# Reading a nanobody interface with ribonuclease VapC

The starting design is a 113-residue nanobody that sits against a largely helical face of the bacterial ribonuclease VapC.

Target sequence: MKYMDASALVPLIVAEPGSRLAQAWLLEDDHVVTWAWTRTEITSAIERRAREGALTRRQRRTVLDRLRSFAAGWDEVIDVLSVRARANAVLARHPLRAADAGQLGAALLVNEQLSDPLVFLCLDQRLSDAAEREGLGVADTGD

Starting design: QVQLQESGGGLVQPGGSLRLSCAASGTIFDSNLAGWYRQAPGKERELVASIFFEDSTMYAESVEGRFTISRDNVKNTLYLQMNSLKPEDTAMYYCRDFFRSSWGQGTQVTVSS

Structure prediction before any mutation:
Amino acid sequence: MKYMDASALVPLIVAEPGSRLAQAWLLEDDHVVTWAWTRTEITSAIERRAREGALTRRQRRTVLDRLRSFAAGWDEVIDVLSVRARANAVLARHPLRAADAGQLGAALLVNEQLSDPLVFLCLDQRLSDAAEREGLGVADTGD
Amino acid sequence: QVQLQESGGGLVQPGGSLRLSCAASGTIFDSNLAGWYRQAPGKERELVASIFFEDSTMYAESVEGRFTISRDNVKNTLYLQMNSLKPEDTAMYYCRDFFRSSWGQGTQVTVSS
């Protein structure tokens, strides 16, 4: 299993530069873990594309339906207060936005229950660096 | 919801070929992320091949060069062409739309002498 940040999941829902990499991550291991707020971040990305005219009204409806179906197959962290505590701690250590800290906090909560480091997947280098410094595994980007 | 039905499995000798089909109700495979999984007895289900935007395809290392995933959006059907089959390809094969949580019944592929 692996934790996927919103930046790693959006490319699976809409075509964009990270789509091939995100597909490769699913091919390697399709057991996705994320957290309760991730669907809101993805929804925000979809609605922004629709407002900007990148999605037709029909395409927007189709993409939102796909998100609902895809998310039904995820494992989601729902312990918001435990995530918040860890998010606040990582903000003290790393220059992250609140949403990124939420993602990292959720991954750290899951990692505490594992014997091997949880792999944290995202397309943001700053967030990936922070995850690695917190002791999580990070993606092999094929360098 | 989408209902999936796999077919085309069977018994084949090593080096043989099979073509699997997956019929889907609704408009599932157009621009969707879809794939084929397999599960051997006593093993975890593994993703073998996927097809994505603009018919971009990816394969597990164990099947690369031997298997080909494709789709027909008019027939709403996903395919897996399996060539140069090996005994280790013996498994139950399932198709999946990654944006749906449902699975088909699967189709058995058995490769033996």

Nothing here is tested at the bench: structures and binding effects alike are computed. Numbering is sequential along each chain, without an antibody scheme, and residues are the binder's unless marked as the target's.

In CDR1, D30 and N32 hydrogen-bond to target R66, while L33 rests against target Q23. In CDR2, S50 hydrogen-bonds to that glutamine, F52 covers target L12, S19 and Q23, F53 meets target I13, V14 and A15, and M58 lies along target R20, Q23 and A24. In CDR3, R96 forms a salt bridge with target D30, F98 touches target L26, and F99 engages target R66, S69 and F70. From the framework, Y37 reaches target D30 and L47 meets target L27.

## D30Y/L33P/F53Y

Problem: Characterise the predicted binding outcome of D30Y/L33P/F53Y.

Solution: Binding is predicted to be impaired. The mutant cannot be placed reliably, so the fate of the contacts with target R66, Q23 and I13 to A15 is unknown. Proline may distort CDR1, or the hydroxyl of Y53 may suit a nonpolar patch poorly, but no change can be singled out. The starting design remains the running best.

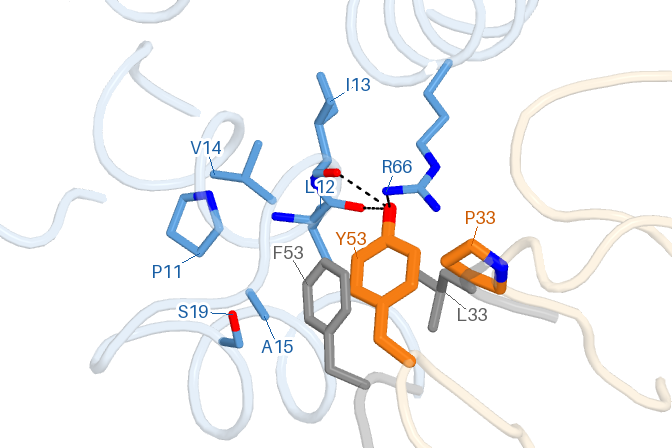
F53Y and L33P near target L12 to A15 and R66, with old side chains gray, new ones orange and target residues blue. The close-ups each come from a single predicted structure, whose polar contacts are dashed; only those that persist from model to model count as bonds in the text.

## F52G

Problem: In predicted binding, is F52G an improvement or a regression over the running best?

Solution: An improvement. F52 lies against target L12, S19 and Q23, whereas glycine only grazes Q23. Since losing contact helps, the ring may be crowding the interface, or glycine may let CDR2 settle more comfortably. F52G is carried forward.

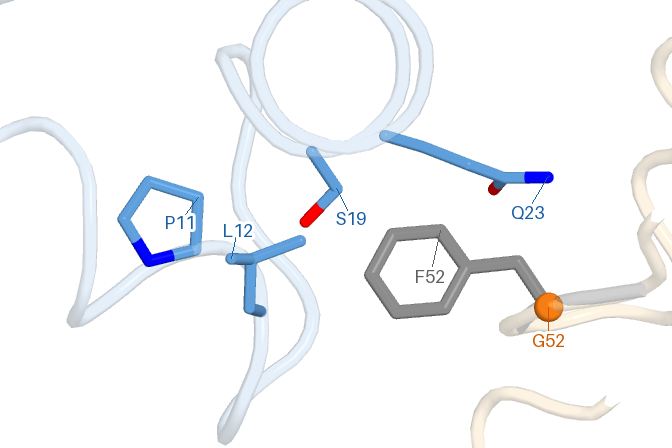
F52G with target P11, L12, S19 and Q23.

## S50Y

Problem: Does S50Y disrupt the binder's modelled association with the target?

Solution: Yes, it is predicted to. Tyrosine keeps serine's hydrogen bond to target Q23 and adds packing against target Q23 and L27. The contacts do not explain the loss, though the ring may be too bulky here. S50 stays.

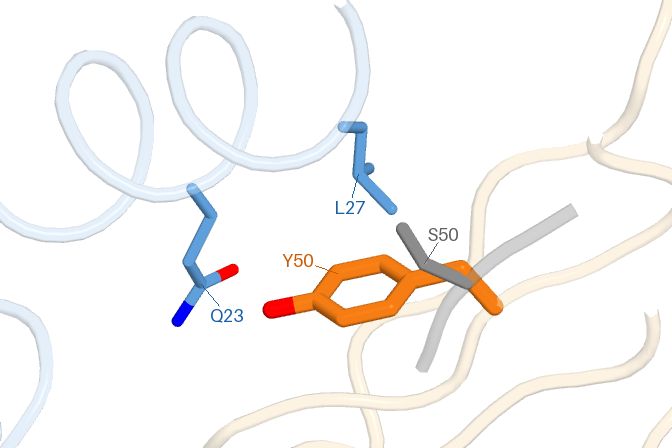
S50Y with target Q23 and L27.

## N32Q/F53Y

Problem: Is complex formation predicted to be favoured or disfavoured by N32Q/F53Y?

Solution: Disfavoured. In the running best, N32 hydrogen-bonds to target R66, and F53 touches target L12 to A15 and R66. The mutant has no dependable pose. Y53 is now common to two weaker predictions, which casts suspicion on it without clearing the longer Q32. Neither change is kept.

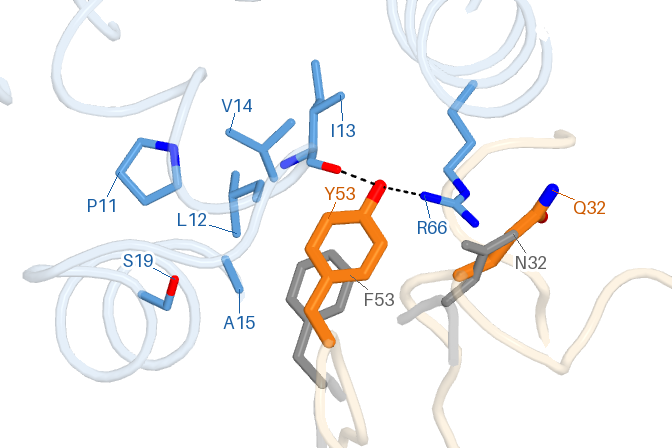
F53Y and N32Q near target L12 to A15 and R66.

## N32S

Problem: How would predicted binding shift if the binder took on N32S?

Solution: It would probably not shift. The shorter serine gives up the hydrogen bond to target R66 and only brushes that residue, suggesting that this bond contributes little. The running best keeps N32.

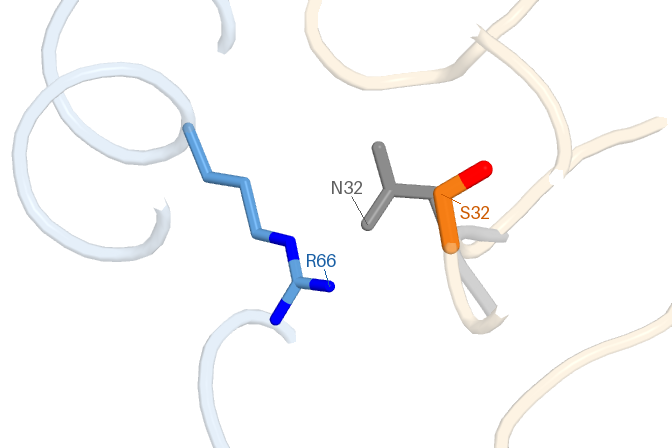
N32S with target R66.

## M58L

Problem: What binding outcome is expected from M58L?

Solution: Improved binding is expected. Leucine meets target R20, Q23 and A24 just as methionine does, so the contacts alone give no reason. A less flexible hydrophobic side chain may pay less to settle against this helix. M58L joins the running best.

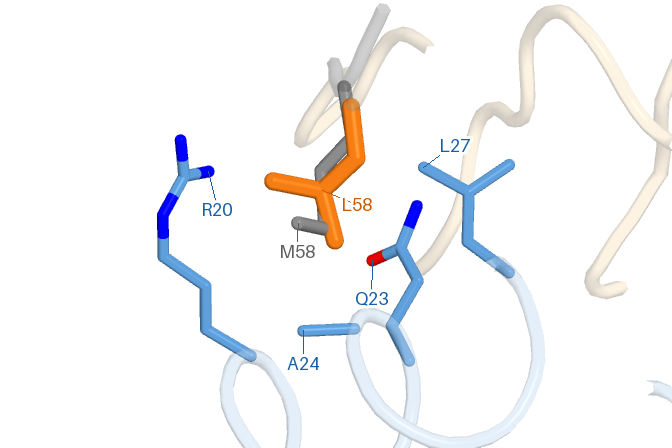
M58L with target R20, Q23, A24 and L27.

## T57I/L58Y

Problem: Is T57I/L58Y a predicted improvement or regression in binding?

Solution: A large regression. Beforehand, the T57 backbone hydrogen-bonds to target R20, and L58 lies against target R20, Q23 and A24. Afterwards, no trustworthy pose emerges. Tyrosine may overfill the space that leucine occupies, but isoleucine could also be responsible. Both changes are dropped.

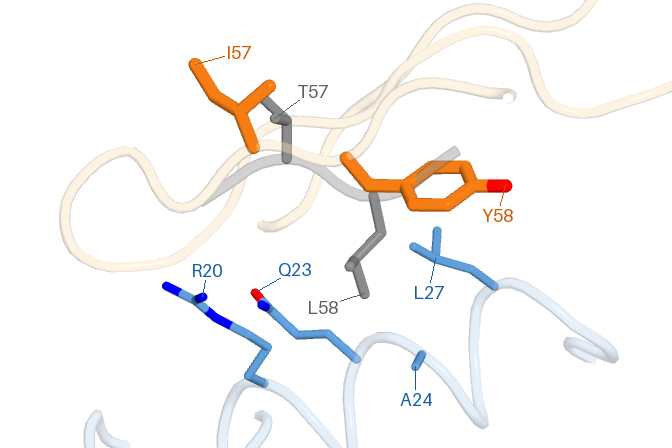
L58Y and T57I with target R20, Q23, A24 and L27.

## S31L

Problem: Is S31L expected to disrupt association with the target?

Solution: Yes, severely. Serine scarcely reaches target R66, while leucine leans on it and adds a backbone hydrogen bond. Elsewhere, Y37 loses its packing against target D30. The local gain may come with an unfavourable shift of the binder, and the mutant is set aside.

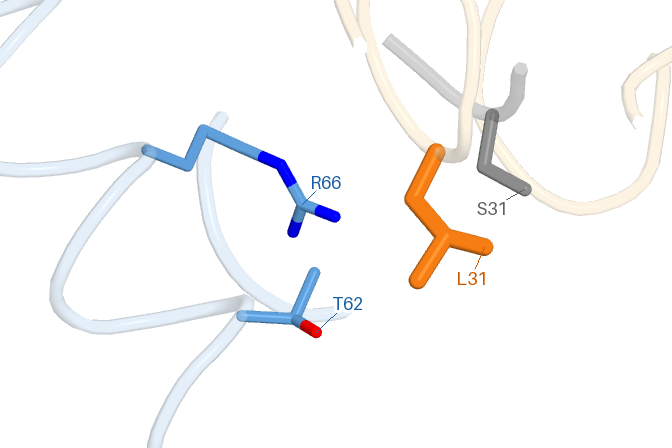
S31L with target T62 and R66.

## F53M/F99N

Problem: Does the prediction favour or disfavour complex formation with F53M/F99N?

Solution: It strongly disfavours it. In the running best, F53 covers target L12 to A15, and F99 meets target I13, R66 and F70. The mutant's placement is uncertain. A small, polar asparagine seems a poor substitute among such nonpolar surfaces, but its effect cannot be separated from methionine's. Neither is adopted.

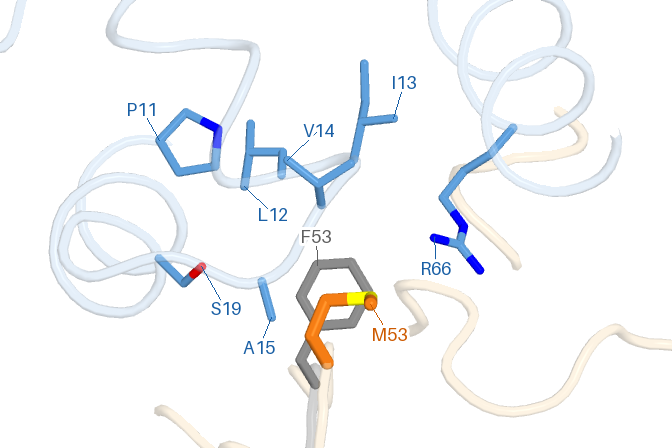
F53M near target L12 to A15 and R66.

## F98W

Problem: How would modelled binding respond to F98W?

Solution: It would likely weaken. Phenylalanine touches target L26, and tryptophan extends that contact to target D30 and F70. Meanwhile L58 comes away from target R20, so the larger ring may nudge the binder out of position. The running best is unchanged.

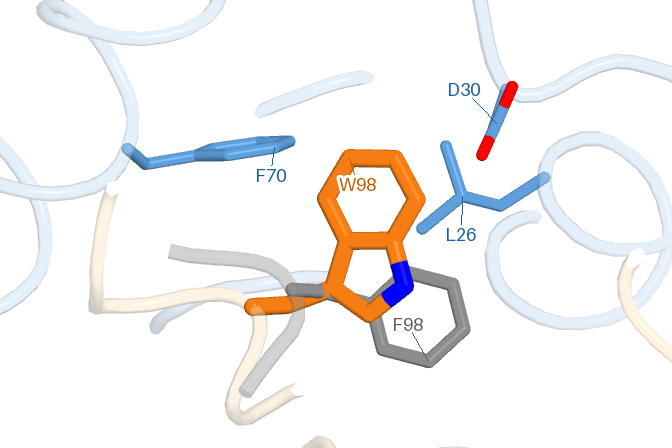
F98W with target L26, D30 and F70.

## I51R

Problem: Characterise the computed effect of I51R on binding.

Solution: Binding is predicted to be greatly impaired. I51 has only marginal contact with target Q23, and the arginine mutant yields no reliable pose. This isoleucine usually points into a nanobody's core, so a charge here may unsettle the base of CDR2. I51 stays.

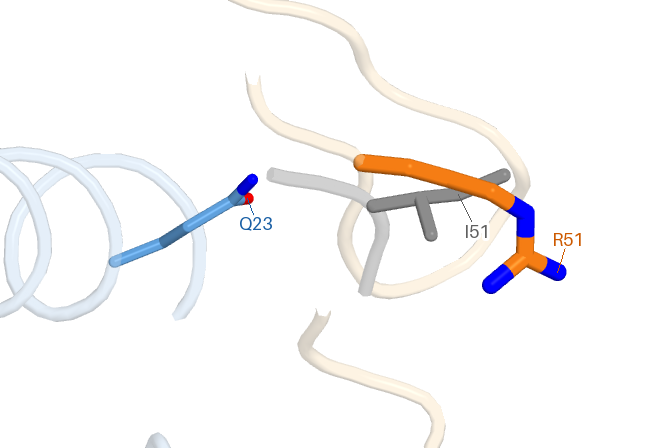
I51R with target Q23.

## S31L/T57K

Problem: Against the running best, is S31L/T57K an improvement or a regression in predicted binding?

Solution: An improvement. Position 31 goes from brushing target R66 to having no stable contact. K57 only skims target R20 and Q23, without threonine's backbone hydrogen bond to R20, and L33 moves from target Q23 to L12.

Because S31L alone fares so badly in the same design, T57K makes the difference when L31 is present. The contacts do not show why, and T57K by itself is untested. Both changes are carried forward.

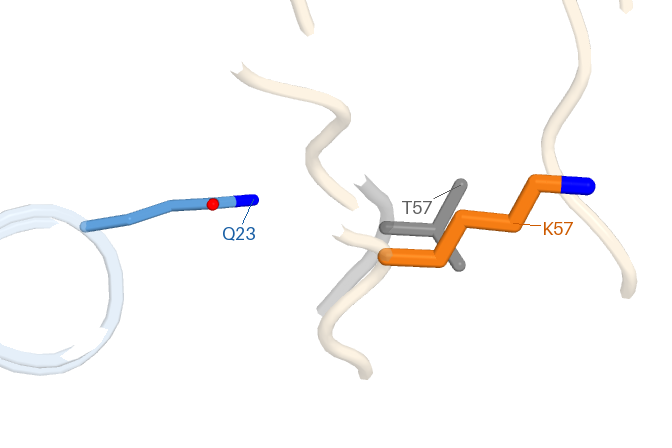
T57K with target Q23.

## R100E

Problem: Does R100E disrupt the predicted association?

Solution: Yes, to a large degree. Arginine and glutamate both make only glancing contact with target S69, and L33 regains target Q23. Neither observation explains the loss. The charge reversal may alter longer-range electrostatics or the shape of CDR3. R100 is retained.

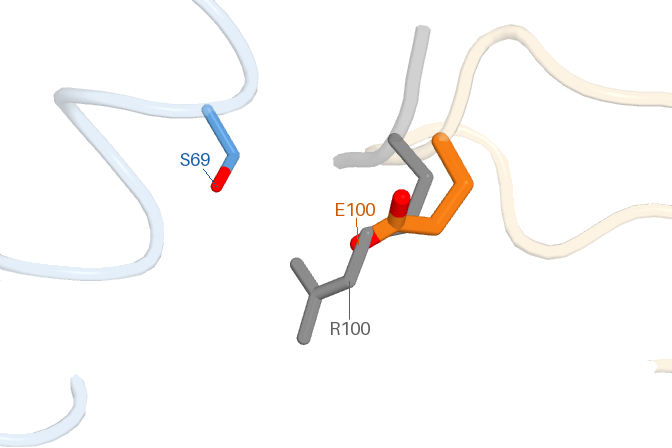
R100E with target S69.

## F53V/S56I/F98V

Problem: Is modelled complex formation favoured or disfavoured by F53V/S56I/F98V?

Solution: Favoured. V53 keeps phenylalanine's contacts with target I13, V14 and A15 and also reaches L12. I56 trades serine's side-chain hydrogen bonds to target R20 and Q23 for packing against R20, while keeping the backbone bond to Q23. V98 still meets target L26.

Elsewhere, L31 settles against target D65 and R66, and N32 hydrogen-bonds to target S69, while L33 leaves target L12 and Y37 lets go of target D30. Compact hydrophobic side chains may allow a better seating, though no single change can claim the credit. All three enter the running best.

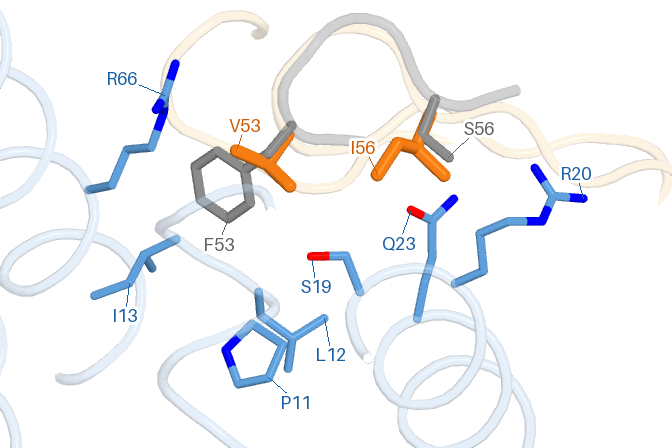
F53V and S56I near target L12, I13, R20 and Q23, with the old binder laid onto the new pose.

## L31Y/G52S

Problem: How would binding be expected to shift with L31Y/G52S?

Solution: It would likely weaken sharply. In the running best, L31 rests against target D65 and R66, and G52 just grazes target Q23. The mutant cannot be positioned with confidence. Serine might restore crowding at position 52, or tyrosine might be too large at 31. Both are discarded.

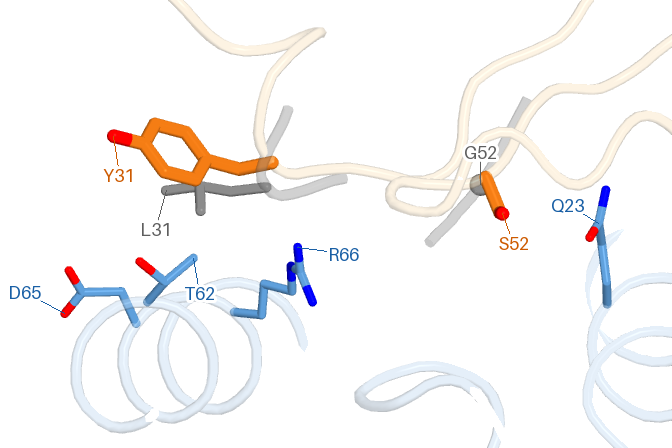
L31Y and G52S with target Q23, T62, D65 and R66.

## V53G

Problem: What is the predicted binding outcome of V53G?

Solution: Greatly impaired binding. Valine covers target L12 to A15, whereas glycine holds no lasting contact. L31 loses target D65 and R66, and N32 loses its bond to target S69. New contacts, of N32 with target R66 and of F99 with target L12 and R66, do not compensate. A nonpolar side chain at 53 appears to anchor the pose, and V53 stays.

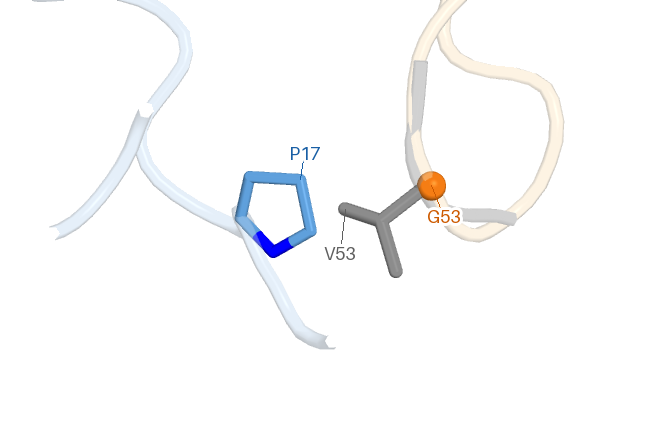
V53G with target P17, the old binder laid onto the new pose.

## L33D

Problem: Does L33D improve on the running best in predicted binding, or regress?

Solution: It regresses heavily. Leucine lies against target Q23, L26 and L27. Aspartate keeps only L26 of these and forms a salt bridge with target R66. V53 loses target I13 and picks up R66, while V98 gains target D30 and F99 gains target V32. The salt bridge probably cannot repay the cost of putting a charge on a nonpolar surface. L33 is kept.

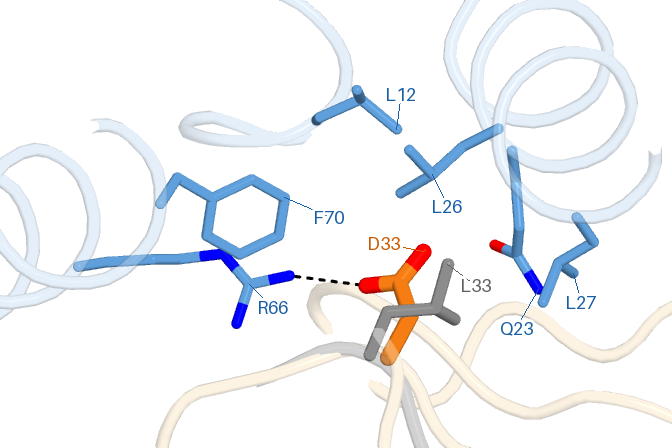
L33D with target L12, Q23, L26, L27, R66 and F70.

## The overall best

The best design carries S31L/F52G/F53V/S56I/T57K/M58L/F98V. It is predicted to bind far better than the starting design, and its interface is modelled with confidence.

Final design: QVQLQESGGGLVQPGGSLRLSCAASGTIFDLNLAGWYRQAPGKERELVASIGVEDIKLYAESVEGRFTISRDNVKNTLYLQMNSLKPEDTAMYYCRDVFRSSWGQGTQVTVSS

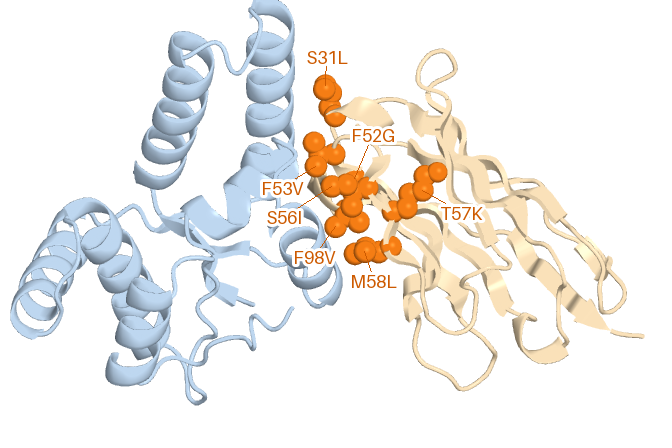
The whole final complex, with the target pale blue, the binder pale orange and side chains that differ from the start as orange spheres.

## What this target wants from a binder

The predictions favour modest hydrophobic side chains at the centre of the interface. The clearest cases are V53 against target L12 to A15, L33 against target Q23, L26 and L27, and L58 against target Q23 and A24. Around them, I56 meets target R20, V98 meets target L26, and F99 meets target L26 and F70. L31 lies against target D65 and R66, but is favoured only in designs that also carry K57.

Polar contacts complete the modelled site: S50 and the I56 backbone with target Q23, the K57 backbone with target R20, N32 with target S69, and R96 with target D30. Position 52 does better as glycine than as phenylalanine.

The predictions argue against large rings such as Y50 and W98, against removing the side chain at 53, and against the charges introduced by L33D, I51R and R100E. An added contact or salt bridge is no guarantee of better predicted binding, so judge each change by how the whole binder sits afterwards.